Q: How does a binder cover a surface that mixes charged side chains with exposed hydrophobic ones? That is the problem at this largely helical site on a PRD domain-containing protein from Thermoanaerobacteraceae.

The target sequence is: MHAALENAGLSNTLKNTRLVSQLVATIENHIGKHIDRDSIDYLRLVTHLRFAIDRLEKNAPVSNELLASIKKKFKRAYNIAIQVSKVIENTLEKQVPEEEIGYIAIHIQRLINTI

The starting nanobody is: QVQLVESGGGSVQAGGSLRLSCAASGVTSDDYIMGWFRQAPGKQREFVAAIDWDRGDTYYADSVKGRFTITRDNAKNTMYLQMDSLKPEDTAVYYCNALLLGTGPSGKSYWGQGTQVTVSS

Predicted structure:
């Protein structure tokens, strides 16, 4: 019983860790830059992605008051966030709401602005 | 526990200027976006301007670009909106907003109570 529960928890943790790694690589490919793994922007992105995956797995609601502004002002970052969300959707077999895509876009825009 | 307090609203003639302030308290990280939104009677609340608090990047609605300037004072945890060349269509209640990014389970948003800006012809 304990071993089965621990193995299930470990398996889910490994799957989500691999997914986050894949999402970071996807972002790097679209922006055309490596993300410094020691940077605050990397830590914030990865932390956000882990929480976003958790929300999606729990079907937890999400709101985003800046969504319309993000779509208008961060068009490139939002389009990249759509591509990132497709990887999430394919892996988790769940739709990613636009509100969540908007949060991902903020993090991508920060990475785009970093030179 | 985050609290936002707006000030600086008032009445002014078209072409005039006002400066809004928003003081934040209870914020424990720099990973947030602060912004100004406004709502005229009978209209939807609309975006005005925002600043990425950590990075200082600023963003403006097209309707205010070149007339409004958003700035911050990190030491006072205060955001400002300098509003120049005011028009009657800028008449609205102006709201301060703070959107905490990625550091908690849900990305929380906080609003001030609003400050009235009235621009007369």
């Amino acid at each position: 019983m304990h071993a089965a529960l621990e193995n299930a928890g470990l398996s889910n943790t490994l799957k989500n860790t691999r997914l986050v790694s894949q999402l970071v690589a996807t972002i790097e490919n679209h922006i055309g830059k490596h993300i410094d793994r020691d940077s605050i922007d990397y830590l914030r992105l990865v932390t956000h992605l882990r929480f976003a995956i958790d929300r999606l797995e729990k079907n937890a609601p999400v709101s985003n008051e800046l969504l319309a502004s993000i779509k208008k002002k961060f068009k490139r970052a939002y389009n990249i966030a759509i591509q990132v969300s497709k990887v999430i959707e394919n892996t988790l077999e769940k739709q990613v709401p636009e509100e969540e895509i908007g949060y991902i876009a903020i993090h991508i825009q920060r990475l785009i602005n970093t030179i | 526990q985050v609290q936002l307090v707006e000030s600086g609203g008032g009445s002014v003639q078209a072409g005039g200027s006002l400066r809004l302030s928003c003081a934040a308290s209870g914020v424990t990280s720099d990973d947030y976006i602060m912004g100004w939104f406004r709502q005229a009677p009978g209209k939807q609340r609309e975006f005005v301007a925002a600043i990425d608090w950590d990075r200082g990047d600023t963003y403006y609605a097209d309707s205010v670009k070149g007339r409004f300037t958003i700035t911050r004072d990190n030491a006072k945890n205060t955001m400002y909106l300098q509003m120049d060349s005011l028009k009657p269509e800028d008449t609205a209640v102006y709201y301060c907003n703070a959107l905490l990014l990625g550091t908690g389970p849900s990305g929380k948003s906080y609003w001030g109570q609003g400050t009235q800006v009235t621009v007369s012809s």

A: It has to pair charges while burying nonpolar surface. All structures here are computed models, and every outcome is a prediction drawn from them, not a measurement. Numbering runs sequentially along each chain, not by an antibody scheme.

Initially, binder D31, D52 and D54 form salt bridges around target R44 and R110, while binder R55 pairs with target D41. Binder I33, L99 and L101 cover a hydrophobic patch of target L66, Y103 and I106.

Q: What does G107R in the binder's CDR3 do?

A: Predicted affinity is essentially unchanged, so the starting sequence remains the working design. The glycine backbone hydrogen-bonds to target Y103, whereas arginine finds no lasting partner, suggesting that this bond is dispensable.

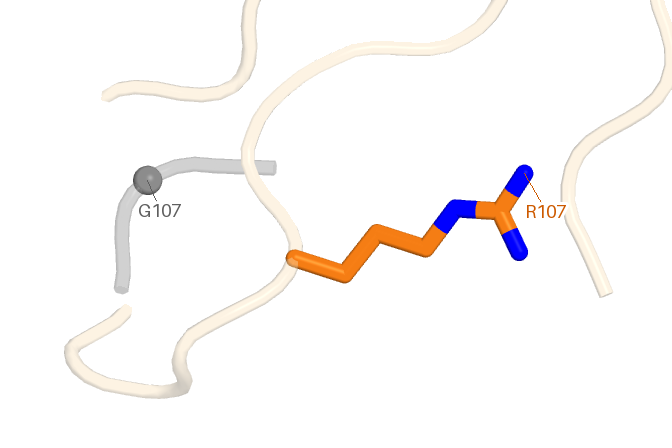
G107R, with the old binder overlaid on the new pose, the old side chain gray and the new orange; target residues, blue in close-ups, are too distant to appear. In every panel, a dashed line is a polar contact in that particular model; the text follows the consensus of the predictions, so the two can differ.

Q: And G107W at the same position?

A: This variant is predicted to bind worse and is dropped. Tryptophan trades the backbone hydrogen bond for contact with target H48, R55 and Y103. Its rigid bulk may fit awkwardly, but the contacts alone do not explain the loss.

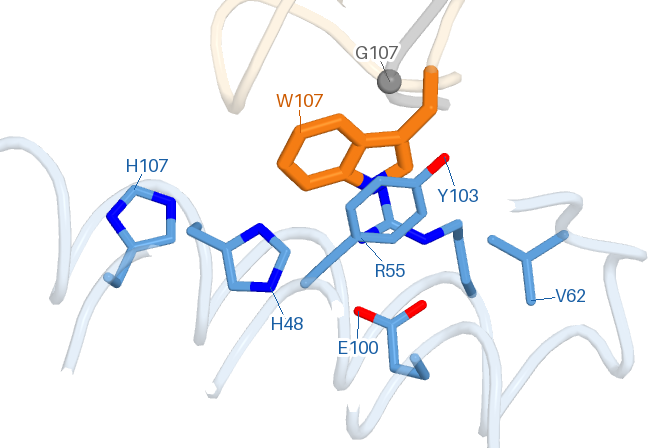
G107W beside target H48, R55, V62 and Y103.

Q: What about Y59D in CDR2?

A: The calculation is indifferent, and tyrosine stays. Its ring rests against target F74 and it hydrogen-bonds to N113; aspartate instead hydrogen-bonds to target S69 and touches K73. One set of contacts apparently offsets the other.

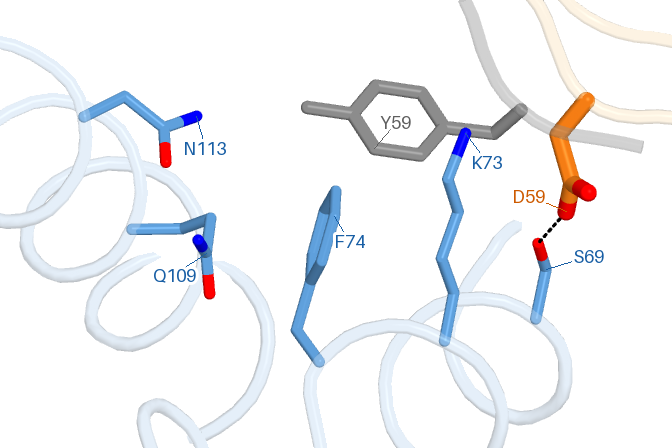
Y59D with target S69, K73, F74 and N113.

Q: How do D52Q and R55S, both in CDR2, fare together?

A: Predicted affinity decreases, and neither is kept. Glutamine loses the salt bridge to target R110. Serine gives up the arginine's salt bridge to target D41 and its hydrogen bonds to T114 and the R110 backbone. Binder D54 picks up R110 but also approaches the negative D41. Poorer charge pairing is a likely cause.

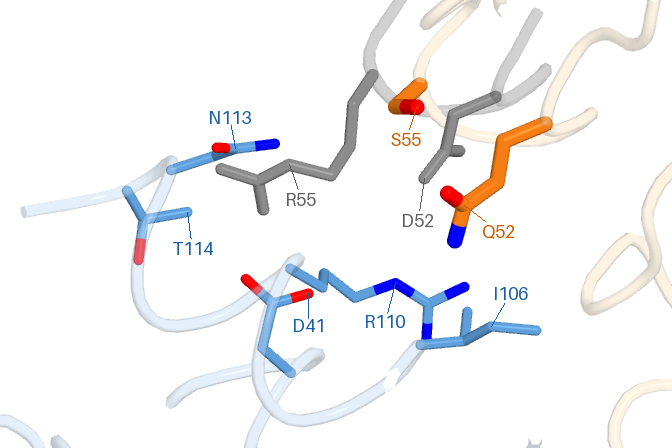
D52Q and R55S with target D41, I106, R110 and T114.

Q: What if D52T is combined with S109Y in CDR3?

A: The pair is strongly disfavored by the calculation and is discarded. In the working design, D52 pairs with target R110 and S109 grazes target E65. The variant cannot be placed reliably on the target, so its contacts offer no explanation.

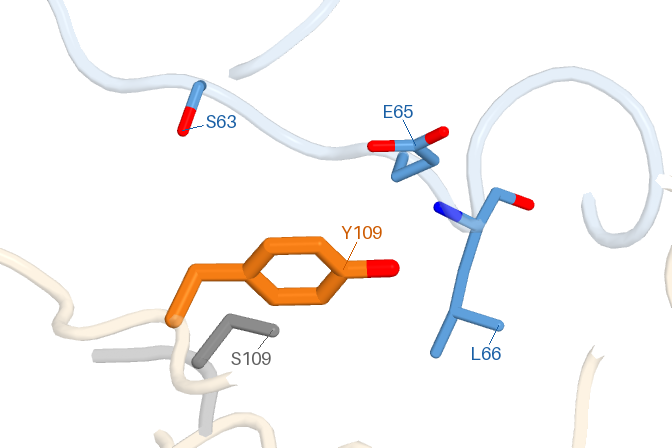
S109Y with target S63, E65 and L66.

Q: What comes of L99I with L101E in CDR3?

A: This is expected to be a weaker binder, so both leucines stay. Isoleucine holds target L66 but loses Y103, and glutamate gives up the contacts with target Y103 and I106. A carboxylate is costly to strip of water, which probably makes it a poor match for this patch.

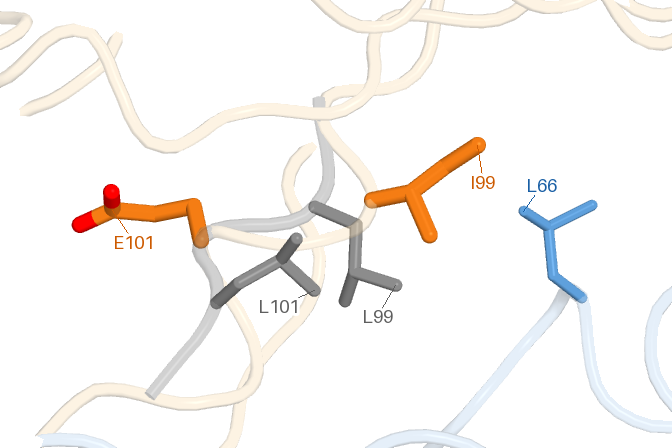
L99I and L101E with target L66, the old binder overlaid on the new pose.

Q: And Y32Q in CDR1 with L101M?

A: Predicted affinity increases, and this becomes the working design. Binder position 32 has no steady partner before or after. Methionine keeps target Y103 and I106 and also reaches H107, while binder T103 settles against target F51. A flexible nonpolar chain plausibly suits the patch, though the two substitutions are not separated.

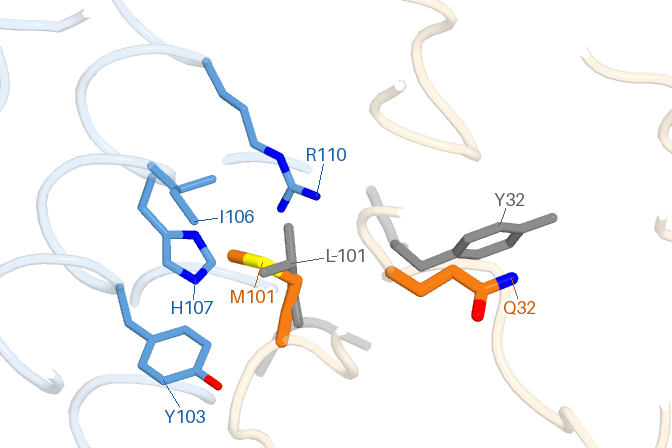
Y32Q and L101M with target Y103, I106 and H107.

Q: What happens with D52W and G107L?

A: The variant is predicted to bind worse and is set aside. Leucine lies against target H48, R55 and Y103, where glycine makes only glancing contact. Tryptophan meets target F74, I106, Q109 and R110 but forfeits the salt bridge, and binder R55 loses its hold on R110. The added packing may not repay the disrupted polar network.

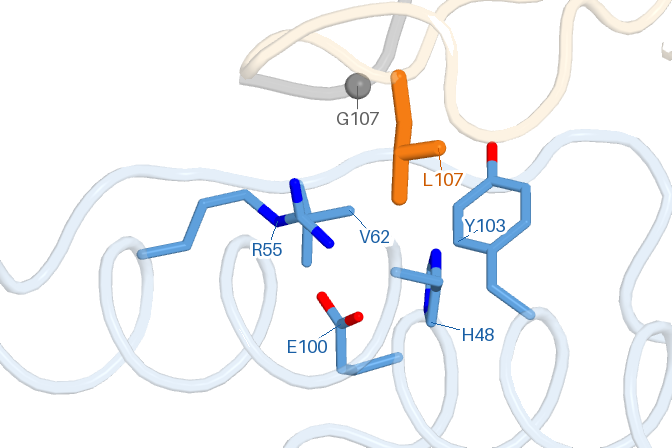
G107L beside target H48, R55, V62 and Y103.

Q: How about I33L in CDR1 with T103I and G104Y in CDR3?

A: The calculation disfavors them, and none carries forward. Leucine still contacts target L66 and I106, and tyrosine preserves the backbone hydrogen bond to target R55, but isoleucine only brushes target F51 and T47. Salt bridges from binder D31 to target R44 and binder D62 to target K73 disappear, so the cost may be indirect.

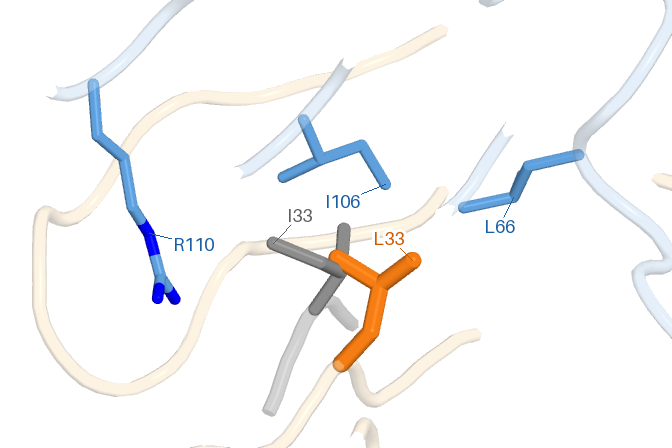
I33L with target L66, I106 and R110.

Q: What does P105E in CDR3 do alone?

A: It is predicted to bind better and joins the working design. Proline only skims target R55 and A60, and glutamate has no stable contact, so direct interactions do not explain the gain. Removing proline may let the loop rearrange. Elsewhere, binder W111 gains a hydrogen bond to target E65, while binder I33 and F47 leave target L66.

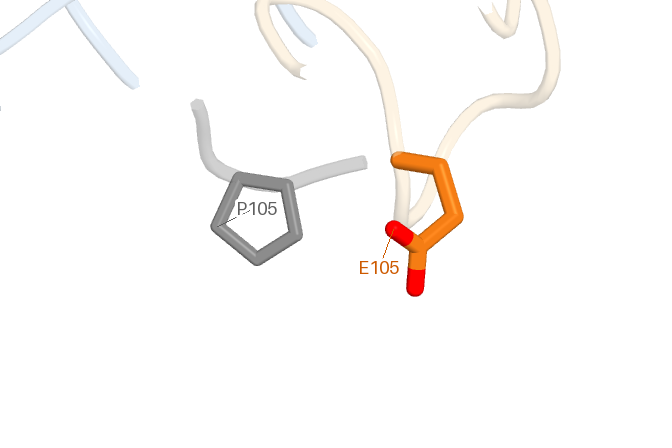
P105E, with the old binder overlaid on the new pose and no target residue near enough to draw.

Q: What about D30Q in CDR1 with D54T in CDR2?

A: Predicted affinity decreases, so both aspartates stay. Glutamine loses a faint contact with target R44; threonine still touches R44 but cannot form the salt bridge. Binder R55 also loses its hydrogen bond to the target R110 backbone. Removing negative charge beside these arginines is probably unfavorable.

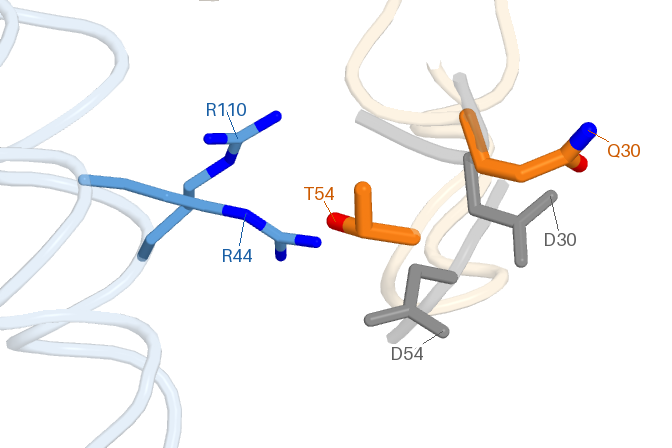
D30Q and D54T with target R44 and R110.

Q: And R55N together with S106T and G107N in CDR3?

A: This is expected to be a much weaker binder and is rejected. Threonine fits more closely against target H48 and Y103, and N107 swaps backbone hydrogen bonds to target S63 and Y103 for packing against V62 and Y103. N55 loses all the arginine's contacts, and binder D54 again approaches target D41. The resemblance to the R55S variant points toward the missing arginine.

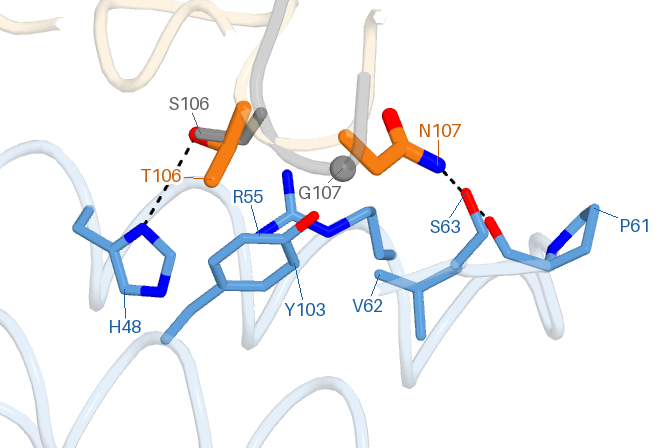
S106T and G107N with target H48, V62, S63 and Y103.

Q: How does T103H in CDR3 compare?

A: Predicted binding is about the same, and threonine is retained. Histidine keeps target F51 and adds T47, while binder framework F47 meets target K73. These extra contacts bring no evident benefit.

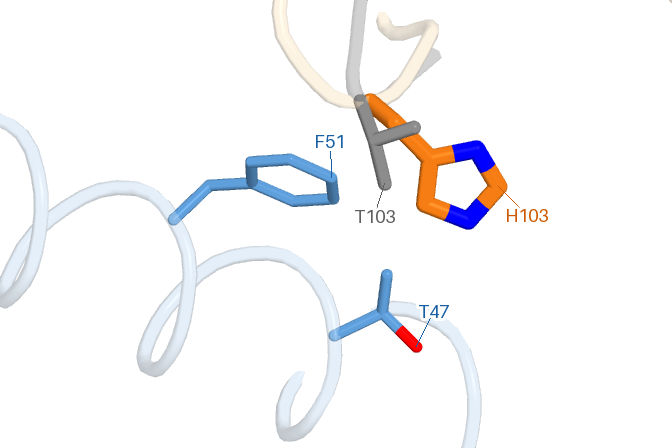
T103H beside target T47 and F51.

Q: What follows from D31W, R55F and K108N, one in each CDR?

A: Predicted affinity decreases sharply, and the working design stands. Tryptophan spreads over target R44, I106, H107 and R110 without the aspartate's salt bridges. Phenylalanine still leans on R110 but loses the arginine's polar bonds, and binder position 108 remains marginal to target Y103. The pose shifts, breaking hydrogen bonds from binder D57 and Y59 to target N113. Aromatic surface seems a poor replacement for paired charges here.

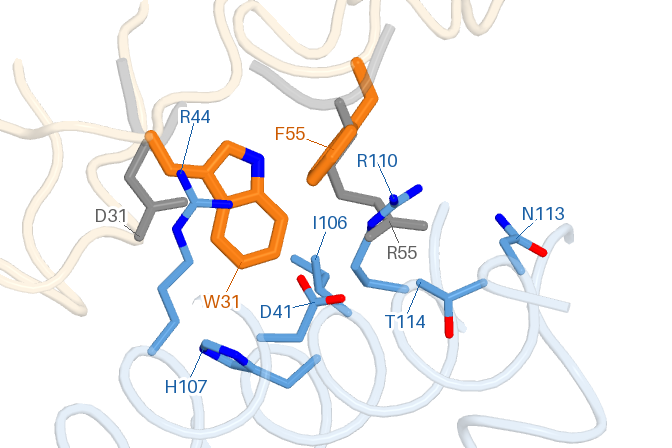
D31W and R55F with target D41, R44, I106, H107 and R110.

Q: What if L99I is paired with S109Y?

A: The variant is predicted to bind far worse and is not kept. Beforehand, L99 contacts target L66 and Y103, and S109 hydrogen-bonds to target E65; afterward, no trustworthy binding arrangement emerges. Both variants containing S109Y behave this way, which casts suspicion on the bulky tyrosine without isolating it.

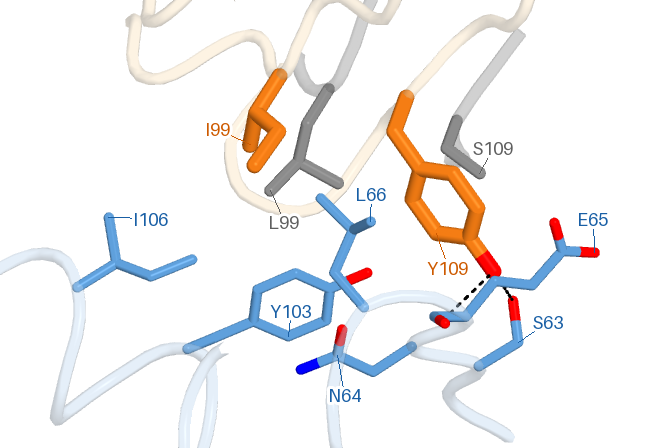
L99I and S109Y with target E65, L66 and Y103.

Q: How do M101L, T103S and G107L fare within CDR3?

A: They are favored by the calculation, and all enter the working design. The restored L101 holds only target I106, and serine loosens the contact with target F51. L107 replaces glycine's backbone hydrogen bonds with packing against target H48 and Y103. Binder G104 gains a backbone hydrogen bond to target R55, and binder F47 and Y59 meet target K73 and Q109, respectively. Leucine may suit those rings, but G107L also appears in the disfavored D52W variant, so the credit belongs to the combination.

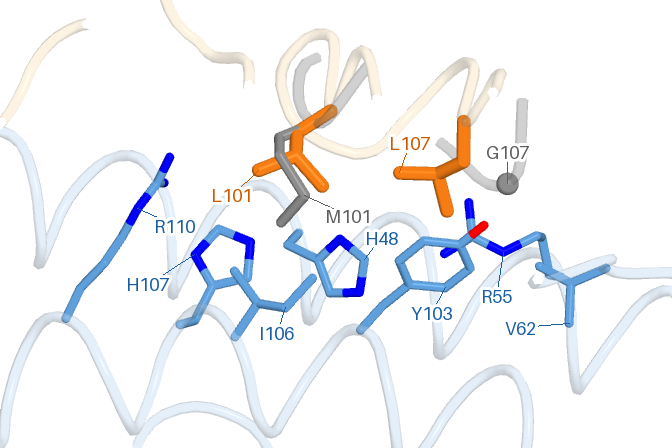
M101L and G107L with target H48, Y103, I106 and H107.

Q: What does L101P do?

A: It is strongly disfavored by the calculation, so leucine stays. Leucine rests on target I106, whereas the proline variant has no dependable modeled placement. Proline restricts the backbone and lacks an amide hydrogen, so it may distort CDR3.

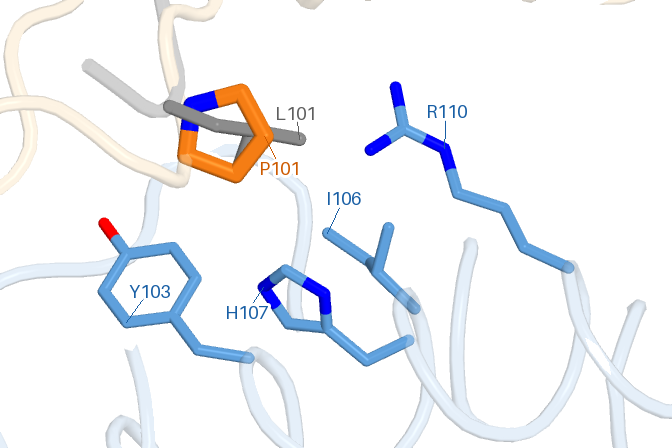
L101P with target Y103, I106, H107 and R110.

Q: Which design is best overall?

A: The one carrying Y32Q, T103S, P105E and G107L. It is predicted to bind far better than the start, with a confidently modeled interface in which binder E105 now lies against target F51.

Its sequence is: QVQLVESGGGSVQAGGSLRLSCAASGVTSDDQIMGWFRQAPGKQREFVAAIDWDRGDTYYADSVKGRFTITRDNAKNTMYLQMDSLKPEDTAVYYCNALLLGSGESLKSYWGQGTQVTVSS

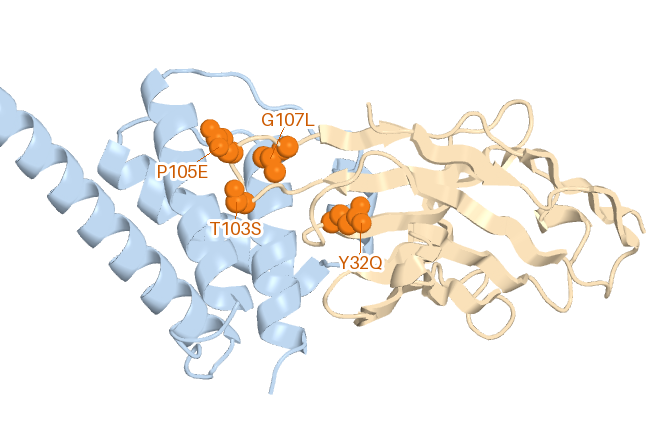
The whole final complex, with the target pale blue, the binder pale orange and side chains that differ from the start as orange spheres.

Q: What does this target want from a binder?

A: The predictions favor a charged network beside a hydrophobic patch. The network uses acidic binder residues at 31, 52 and 54 facing target R44 and R110, plus arginine at binder 55 reaching target D41, T114 and the R110 backbone. Every variant that replaces one of these is disfavored, although each also carries other substitutions.

For the patch, the predictions favor medium-sized nonpolar side chains: binder I33, L99 and leucine or methionine at 101 over target L66, Y103 and I106, supported by framework F37 and W111. In the best combination, binder L107 extends the coverage to target H48, and binder S109 hydrogen-bonds to target E65. Binder positions 59 and 103 tolerate some change, and glutamate is preferred to proline at 105.

The calculations argue against proline at binder 101 and tryptophan at 107 and, less conclusively, against glutamate at 101, tyrosine at 109 and trading salt bridges for aromatic bulk.